# Substitutions in an antibody Fv designed against Jg15713

The target was the Jg15713 protein from Ditrysia: MESDAVETKQVADLAAISVQSRLLPFWRQVPRAWFVQFEAVVDPLKTSDDQKFRYVLQKLEPSDLQHVTDLLYDTPATDKYATIKRRPIKGGV

The starting Fv was: VH: EVQLQESGAELMKPGASVKISCKATGYTYKGDIAEWIKQRPGHSLEWIGEIFPYTGVTYYNEKVKGKVTFTADASSNTAYMQLSSLTSEDSAVYYCAREIGDSVYWGQGTTLTVSS VL: DIELTQSPATLSVTPGDSVSLSCRASQSVYSRLHWYQQKSHESPRLLIKYATTLESGIPSRFSGSGSGTDFTLSINSVETEDFGVYFCQQFDRYPFTFGGGTKLDIK

The predicted pose of the binder on its target:
């Protein structure tokens, strides 16, 4: 049980690391272009809504997170990625 | 200063192919998006599709699938649109637009006339 | 496809009048809508980006409002250089679409 759980976690961790290495930091000056390249990486892998949401959060700088703090505290039950994708995250705010 | 230069007006016969270019200058940004828009006389603007030159990702309006092909040359900062099997329905002004930052810049338009 | 319905189709005004142009989307496009101006024999020019943000170099008499399905372009005190056709464009989902345009004419 413990060795199976550890192996399953290691496989999941390696898959996540592989995707992370292919993702760029968020481009606050060109959000639409960033999401195009993001989806080109994650959509062929059939990445879930939840996981896409988590990837986006991981690529935001602290100053960008201020635009989505409500989503951190009260996360929607569905359409998490669509919600964060459409949030107006711009440079200088 | 951002400037977009499209290729000049084209007079073509039905069945031919044409390749329209859109060269951008005045910026050093790599994350722009090249858009193509058609405007026939007396009609509104029609989105043809886009290419993301950095990755080569393309999106086409389903209405033009099979007629239109996008390419880009990053070293010359030039986007291209090829139209094949031309008909009189393809006669229009074709605009390139470049999304750079959160702004959109437009070329001067390329007039294509297809007549027998 | 998301249909953008602009109204009115034509608006005749005297310079100095204030006007509002409507763009209504068949489905929510959130704030992913641009406003363009196109003068005769010219390419379109970006006026308002993301529904409400004025493009650099555009006079402050232009403003945009709305989100979701209902959007408004306002021109406070129309000038003679403002006559032309105004388009809204959504970029929320493919294919991107334009409205049919509102022609602003001199009365």
């Amino acid at each position: 049980m413990e060795s199976d759980a550890v192996e399953t976690k290691q496989v999941a961790d390696l898959a996540a690391i592989s995707v992370q290495s292919r993702l760029l930091p968020f481009w606050r000056q060109v959000p639409r272009a960033w999401f195009v390249q993001f989806e080109a990486v994650v959509d062929p892998l059939k990445t879930s809504d939840d996981q896409k949401f988590r990837y986006v959060l991981q690529k935001l700088e602290p100053s960008d997170l201020q635009h989505v703090t409500d989503l951190l505290y009260d996360t929607p039950a569905t359409d998490k990625y669509a919600t964060i994708k459409r949030r107006p995250i711009k440079g200088g705010v | 200063e951002v400037q977009l230069q499209e290729s000049g007006a084209e007079l073509m016969k039905p069945g031919a192919s044409v390749k329209i270019s859109c060269k951008a200058t005045g910026y050093t940004y790599k994350g722009d998006i090249a858009e193509w828009i058609k405007q026939r006389p007396g009609h509104s603007l029609e989105w043809i599709g886009e290419i993301f030159p950095y990755t080569g990702v393309t999106y086409y309006n389903e209405k033009v699938k099979g007629k239109v092909t996008f390419t880009a040359d990053a070293s010359s900062n030039t986007a291209y649109m090829q139209l094949s099997s031309l008909t009189s329905e393809d006669s229009a002004v074709y605009y390139c637009a470049r999304e750079i930052g959160d702004s959109v810049y437009w070329g001067q338009g390329t007039t294509l006339t297809v007549s027998s | 496809d998301i249909e953008l319905t602009q109204s009115p189709a034509t608006l005749s005004v005297t310079p100095g009048d204030s006007v509002s142009l409507s763009c209504r989307a068949s489905q929510s496009v959130y704030s992913r809508l641009h406003w363009y101006q196109q003068k005769s024999h010219e390419s379109p020019r970006l006026l308002i980006k993301y529904a409400t943000t004025l493009e650099s170099g555009i006079p402050s008499r232009f403003s945009g409002s709305g989100s979701g399905t209902d959007f408004t372009l306002s021109i406070n005190s129309v000038e003679t250089e403002d006559f032309g056709v105004y388009f809204c464009q959504q970029f929320d989902r493919y294919p991107f679409t334009f409205g049919g345009g509102t022609k602003l004419d001199i009365k």

All structures and binding outcomes were computed, and none was measured experimentally.

## L:F96I

L:F96I was classified as affinity-reducing in the prediction (H: and L: mark the antibody's heavy and light chains, target residues have no prefix, and each chain is numbered sequentially). In CDR-L3, L:F96 had rested against R32. The variant could not be placed reliably, but isoleucine presumably lacked the flat face that an aromatic ring offers arginine. The starting Fv remained the working design.

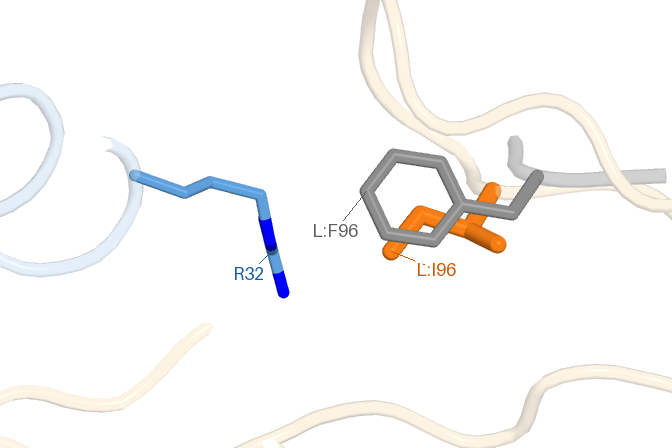
L:F96I is shown beside R32, with the old side chain gray, the new one orange and the target blue. Only one of the repeated predictions is pictured each time, with dashes for its possible hydrogen bonds; the text goes by what most predictions agree on, which may be fewer bonds.

## L:D92S and L:Y94L

Introducing L:D92S and L:Y94L greatly weakened predicted binding. In CDR-L3, L:D92 had packed against R86 and formed a salt bridge with it, while L:Y94 had grazed R32 and V36. No dependable pose emerged. Removing the charge was a plausible cost, although the two effects could not be separated. Neither substitution was kept.

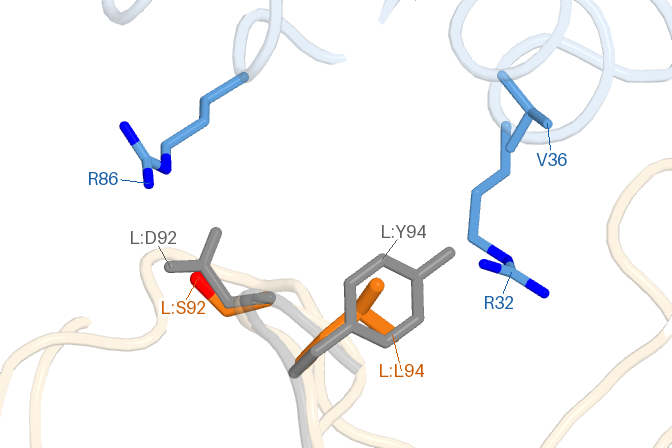
L:D92S and L:Y94L are overlaid on the earlier pose with R32, V36 and R86.

## H:Y29E and L:Y30N

With H:Y29E and L:Y30N, computed binding moved downward. H:Y29 in CDR-H1 had lain against V30, and L:Y30 in CDR-L1 against R86. Smaller polar side chains may have given up useful packing at either site, but their placement was uncertain. The working design was unchanged.

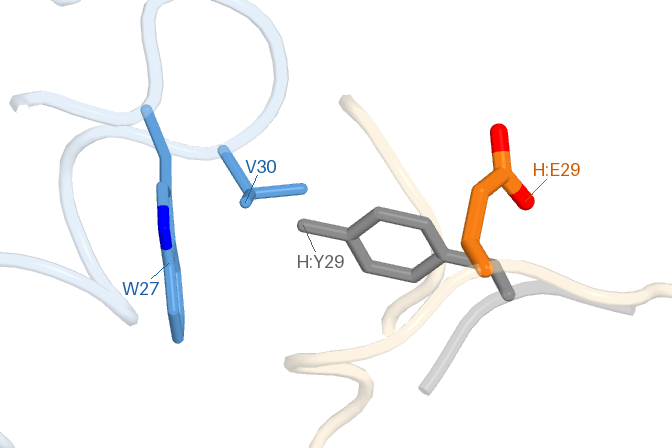
H:Y29E is shown with W27 and V30.

## L:D92N and L:F96T

L:D92N with L:F96T gave a predicted loss of affinity. These CDR-L3 substitutions removed both the charge paired with R86 and the ring lying against R32. Poorer accommodation of either arginine could have accounted for the loss, though no trustworthy pose was available to show it. The pair was discarded.

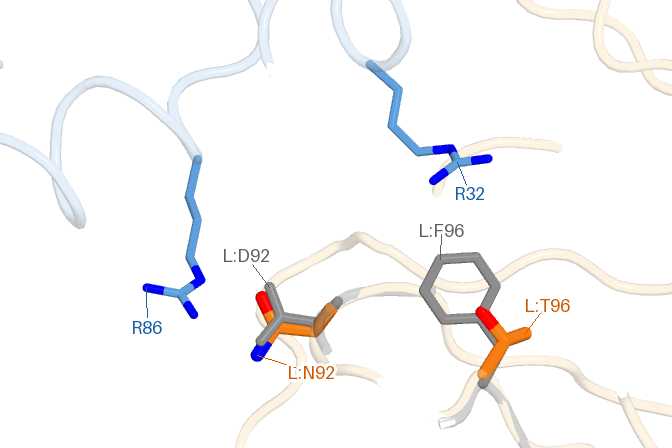
L:D92N and L:F96T are overlaid on the earlier pose with R32 and R86.

## H:T55I

The H:T55I variant was predicted to bind better than the working design. In CDR-H2, threonine had made no consistent target contact, whereas isoleucine packed against W27 and V36. The larger, nonpolar side chain probably buried more of this hydrophobic surface. Elsewhere, L:Y94 gained a hydrogen bond to R32, and L:R32 lost one to the K85 backbone. H:T55I was carried forward.

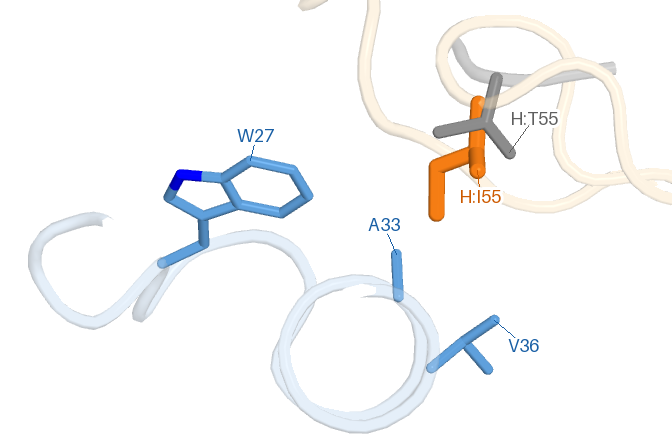
H:T55I is shown with W27, A33 and V36, with the previous binder overlaid on the new pose.

## H:E99Y

H:E99Y was annotated as strongly affinity-lowering in the model. H:E99 in CDR-H3 had met R32 through both packing and a salt bridge. The variant had no reliable pose, but tyrosine could not supply the negative charge and may have crowded the arginine. Glutamate was retained.

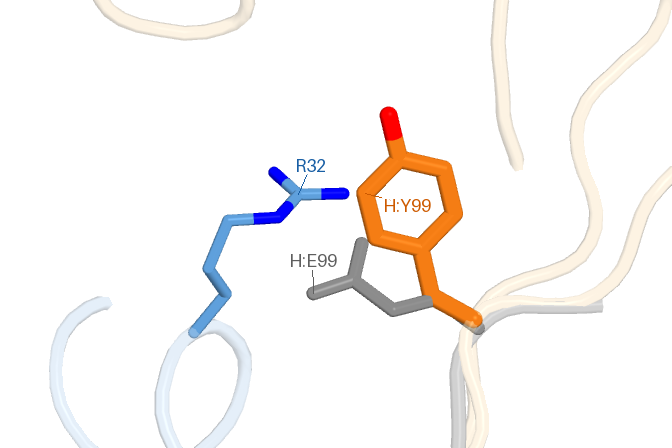
H:E99Y is overlaid on the earlier pose beside R32.

## H:Y29H and H:D102N

H:Y29H with H:D102N was classified as enhancing predicted affinity. H:Y29 had packed against Q29 and V30, while histidine lay against W27. In CDR-H3, H:D102 had only skimmed K90 and G91, whereas asparagine hydrogen-bonded to the R28 backbone, packed against Q29 and shared a backbone-to-backbone hydrogen bond with it. A neutral amide may have suited this target loop better, although neither substitution was tested alone.

H:K30 also gained packing with W27, and L:T53 a hydrogen bond to K90. The H:E35 salt bridge to R32 disappeared, as did packing of H:Y54 with W27 and of H:E99 with R32. Both substitutions entered the working design.

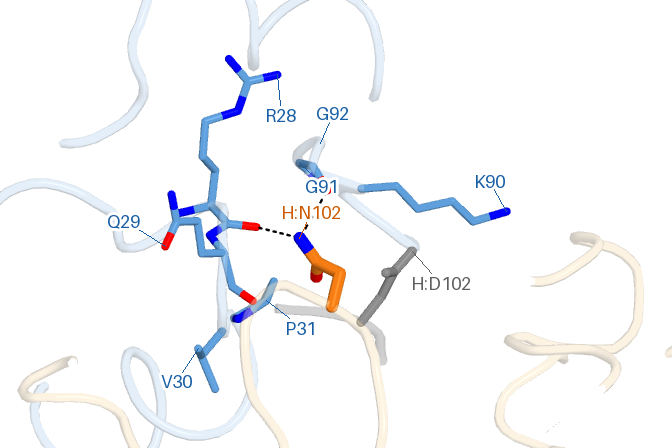
H:D102N is shown with R28 to P31 and K90 to G92, with the previous binder overlaid on the new pose.

## L:D92N

When L:D92N was introduced alone, modelled binding weakened. The aspartate had formed a salt bridge with R86, but the similarly sized asparagine made no lasting contact, suggesting that the charge mattered. L:R32 regained its hydrogen bond to the K85 backbone, and the positive L:R93 no longer lay near R86, yet these changes did not compensate. Aspartate was kept.

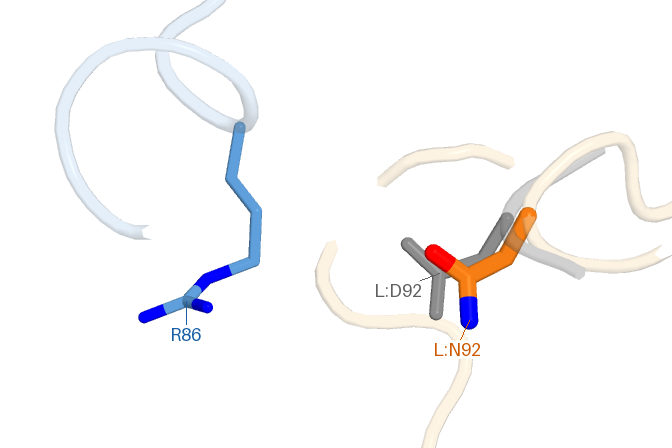
L:D92N is shown beside R86.

## L:R32P and L:F91L

Predicted binding declined with L:R32P and L:F91L. In CDR-L1, L:R32 had packed against R86 despite their like charges, and proline lost that contact. In CDR-L3, L:F91 and its replacement both only brushed R32. The H:E35 salt bridge to R32 returned, but that between L:D92 and R86 was lost, so proline may have disturbed the wider site around R86. The pair was not adopted.

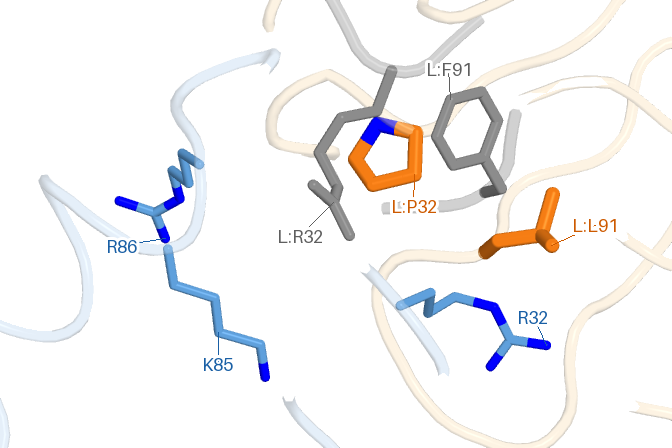
L:R32P and L:F91L are shown with target residues R32, K85 and R86.

## H:K30Y and H:I55Y

H:K30Y with H:I55Y produced a large loss of predicted affinity. In CDR-H1, H:Y30 kept the lysine's packing with W27 and added a hydrogen bond to it. H:Y55 also lay against W27, giving up the isoleucine's contacts with V36 and Q37. H:I33 lost its packing with V30, and H:V57 with V36, although H:E35 regained its salt bridge to R32. The two rings may have engaged W27 at the expense of the adjacent helix. Both were dropped.

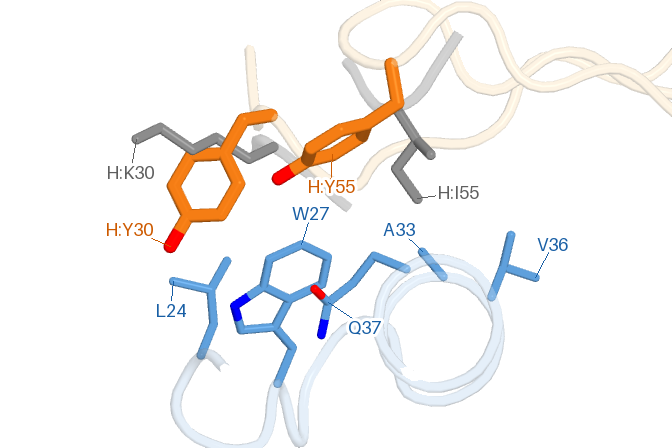
H:K30Y and H:I55Y are shown with L24, W27, A33, V36 and Q37.

## H:V57M and H:G101Y

The variant carrying H:V57M and H:G101Y outperformed the working design in predicted binding. In CDR-H2, valine had packed against V36, while methionine only grazed V36 and A40. In CDR-H3, glycine had scarcely reached Q29 and V30, while tyrosine packed against Q29 and formed a backbone-to-backbone hydrogen bond with it. The H:E35 salt bridge to R32 also returned. Replacing a flexible glycine may have steadied the loop, but neither substitution was isolated. Both were carried forward.

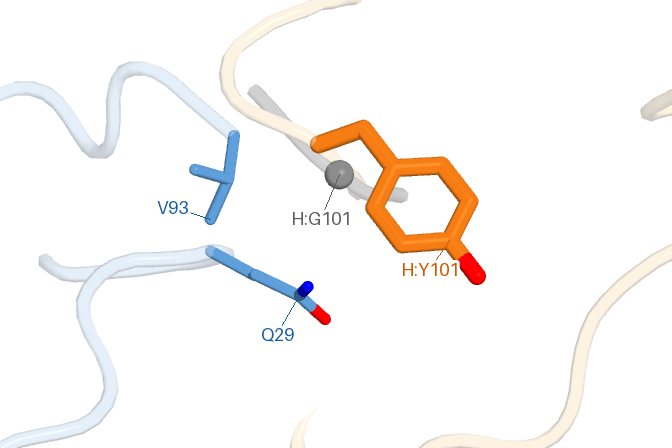
H:G101Y is shown with Q29 and V93.

## H:M57F and L:Y50L

H:M57F with L:Y50L was predicted to be roughly affinity-preserving. Phenylalanine turned the methionine's glancing contact with V36 into packing, and leucine in CDR-L2 lay against P88 as tyrosine had. Both sites appeared to tolerate other hydrophobic side chains, unless opposing effects cancelled. The working design stayed as it was.

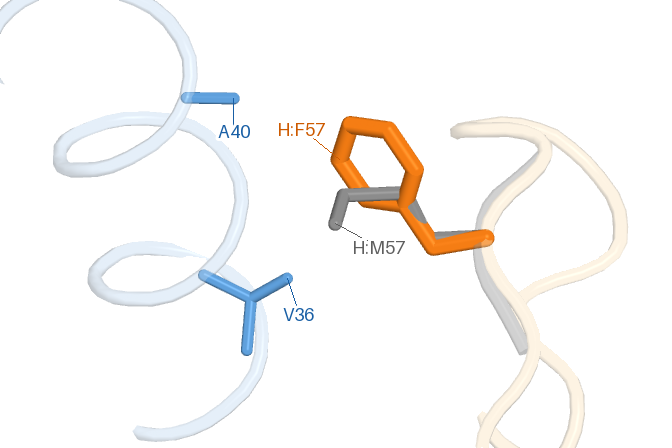
H:M57F is shown with V36 and A40.

## H:G31L

H:G31L was classified as about neutral for computed affinity. The CDR-H1 glycine had lightly touched W27, V30 and A33. Leucine packed against W27, as H:I55 now did too, but H:H29 lost its contact with that ring. Packing thus seemed to be redistributed with little net benefit, and glycine was retained.

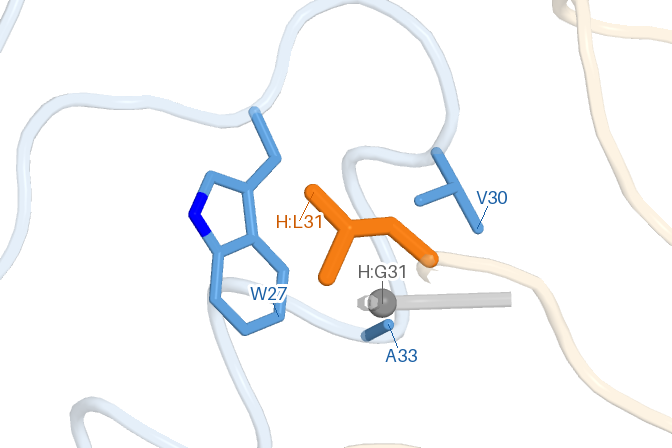
H:G31L is shown with W27, V30 and A33.

## H:I33W and L:T53I

Introducing H:I33W and L:T53I sharply weakened predicted binding. In CDR-H1, isoleucine had packed against V30, R32 and A33, whereas tryptophan met R32, A33 and V36. In CDR-L2, L:I53 lacked the threonine's hydrogen bond to K90 and only brushed P88. The pose shifted, and packing was lost between H:H29 and W27, H:F52 and V36, and H:I55 and Q37. The bulky indole may have displaced the target, though the missing hydrogen bond could also have contributed. Neither substitution was kept.

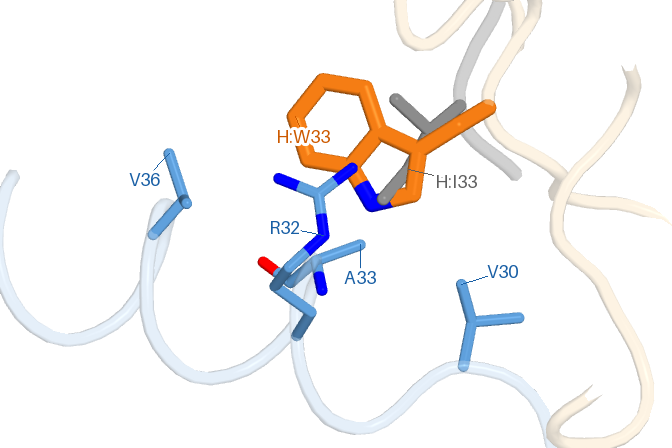
H:I33W is shown with V30, R32, A33 and V36.

## H:I33L

With H:I33L, predicted binding moved upward. Leucine only lightly touched V30, R32 and A33, against which isoleucine had packed, so its own contacts did not explain the gain. However, H:I55 gained packing with W27 and A33, suggesting that the altered branching let the target settle against CDR-H2. H:I33L joined the working design.

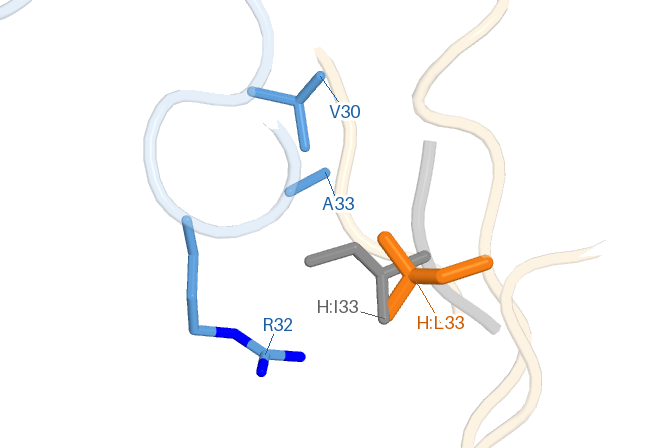
H:I33L is shown with V30, R32 and A33.

## H:G31F and H:L33Y

H:G31F with H:L33Y gave a large predicted affinity loss. Both rings replaced marginal contacts with packing, H:F31 against W27 and H:Y33 against V30 and R32, and H:Y101 gained contact with G91. However, H:K30 lost its packing with W27, H:I100 its packing with V30, and H:N102 its hydrogen bond to the R28 backbone. The added bulk may have pushed the target loop from these partners. The pair was rejected.

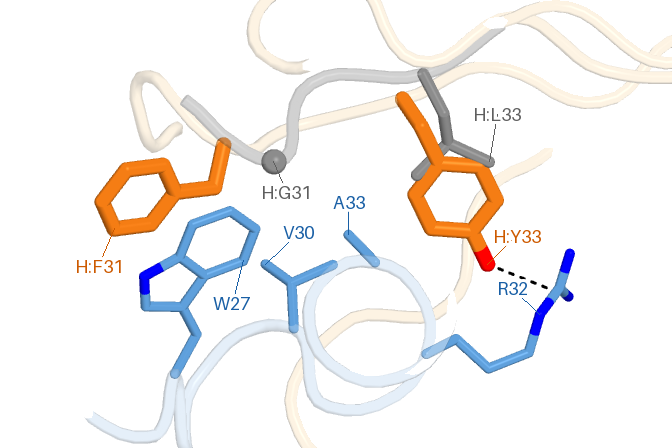
H:G31F and H:L33Y are shown with W27, V30, R32 and A33.

## H:I100V and L:F96I

The variant combining H:I100V and L:F96I was predicted to bind far worse than the working design. Valine in CDR-H3 preserved packing with V30, but L:I96 hardly reached R32, against which phenylalanine had rested. H:I55 lost its packing with W27 and A33, while H:M57 gained contact with A40. The earlier result for L:F96I alone implicated the missing ring, although H:I100V may have added to the loss. Neither was adopted.

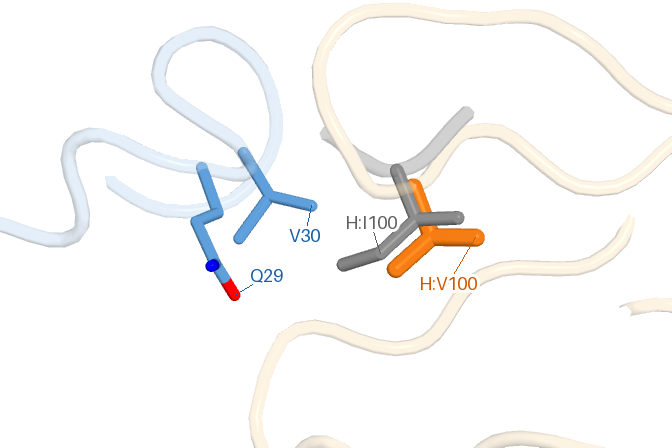
H:I100V is shown with Q29 and V30.

## Final design: H:Y29H, H:I33L, H:T55I, H:V57M, H:G101Y and H:D102N

The best design overall had the sequence: VH: EVQLQESGAELMKPGASVKISCKATGYTHKGDLAEWIKQRPGHSLEWIGEIFPYIGMTYYNEKVKGKVTFTADASSNTAYMQLSSLTSEDSAVYYCAREIYNSVYWGQGTTLTVSS VL: DIELTQSPATLSVTPGDSVSLSCRASQSVYSRLHWYQQKSHESPRLLIKYATTLESGIPSRFSGSGSGTDFTLSINSVETEDFGVYFCQQFDRYPFTFGGGTKLDIK

It was predicted to bind far better than the starting Fv, with moderate confidence in the modelled interface.

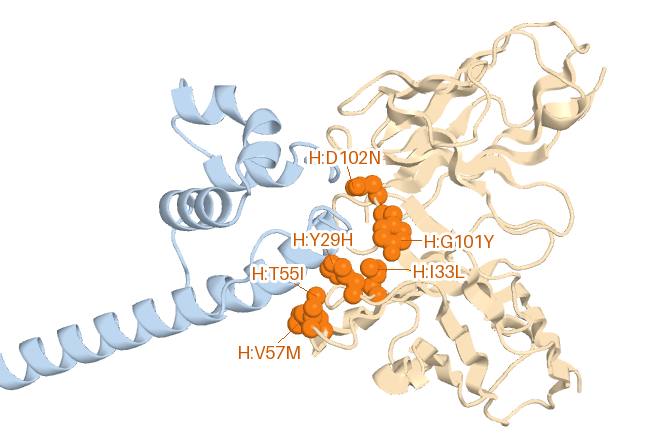
The final complex is shown with the target pale blue, the binder pale orange and the substituted side chains as orange spheres.

The predictions favored acidic and aromatic partners for two target arginines. R32 formed salt bridges with H:E35, H:E50 and H:E99 and rested on L:F96. R86 paired with L:D92 and packed against L:Y30 and L:R32. Nearby, L:Y50 covered P88, and the polar L:T53 hydrogen-bonded to K90.

The surface formed by W27, A33, V36 and Q37 suited the hydrophobic H:F52, H:I55 and H:M57, with a moderately sized aliphatic residue, H:L33, alongside. The loop from W27 to V30 was held by packing from H:H29, H:K30 and H:I100, and by hydrogen bonds from H:Y101 and H:N102 to its backbone.

The predictions most directly disfavored replacing the acids H:E99 and L:D92 or the ring of L:F96. Large aromatics in place of H:L33 or H:I55, and proline in place of L:R32, also fared poorly, though they were tested only in paired substitutions. Added bulk was generally not favored where it displaced neighbouring contacts.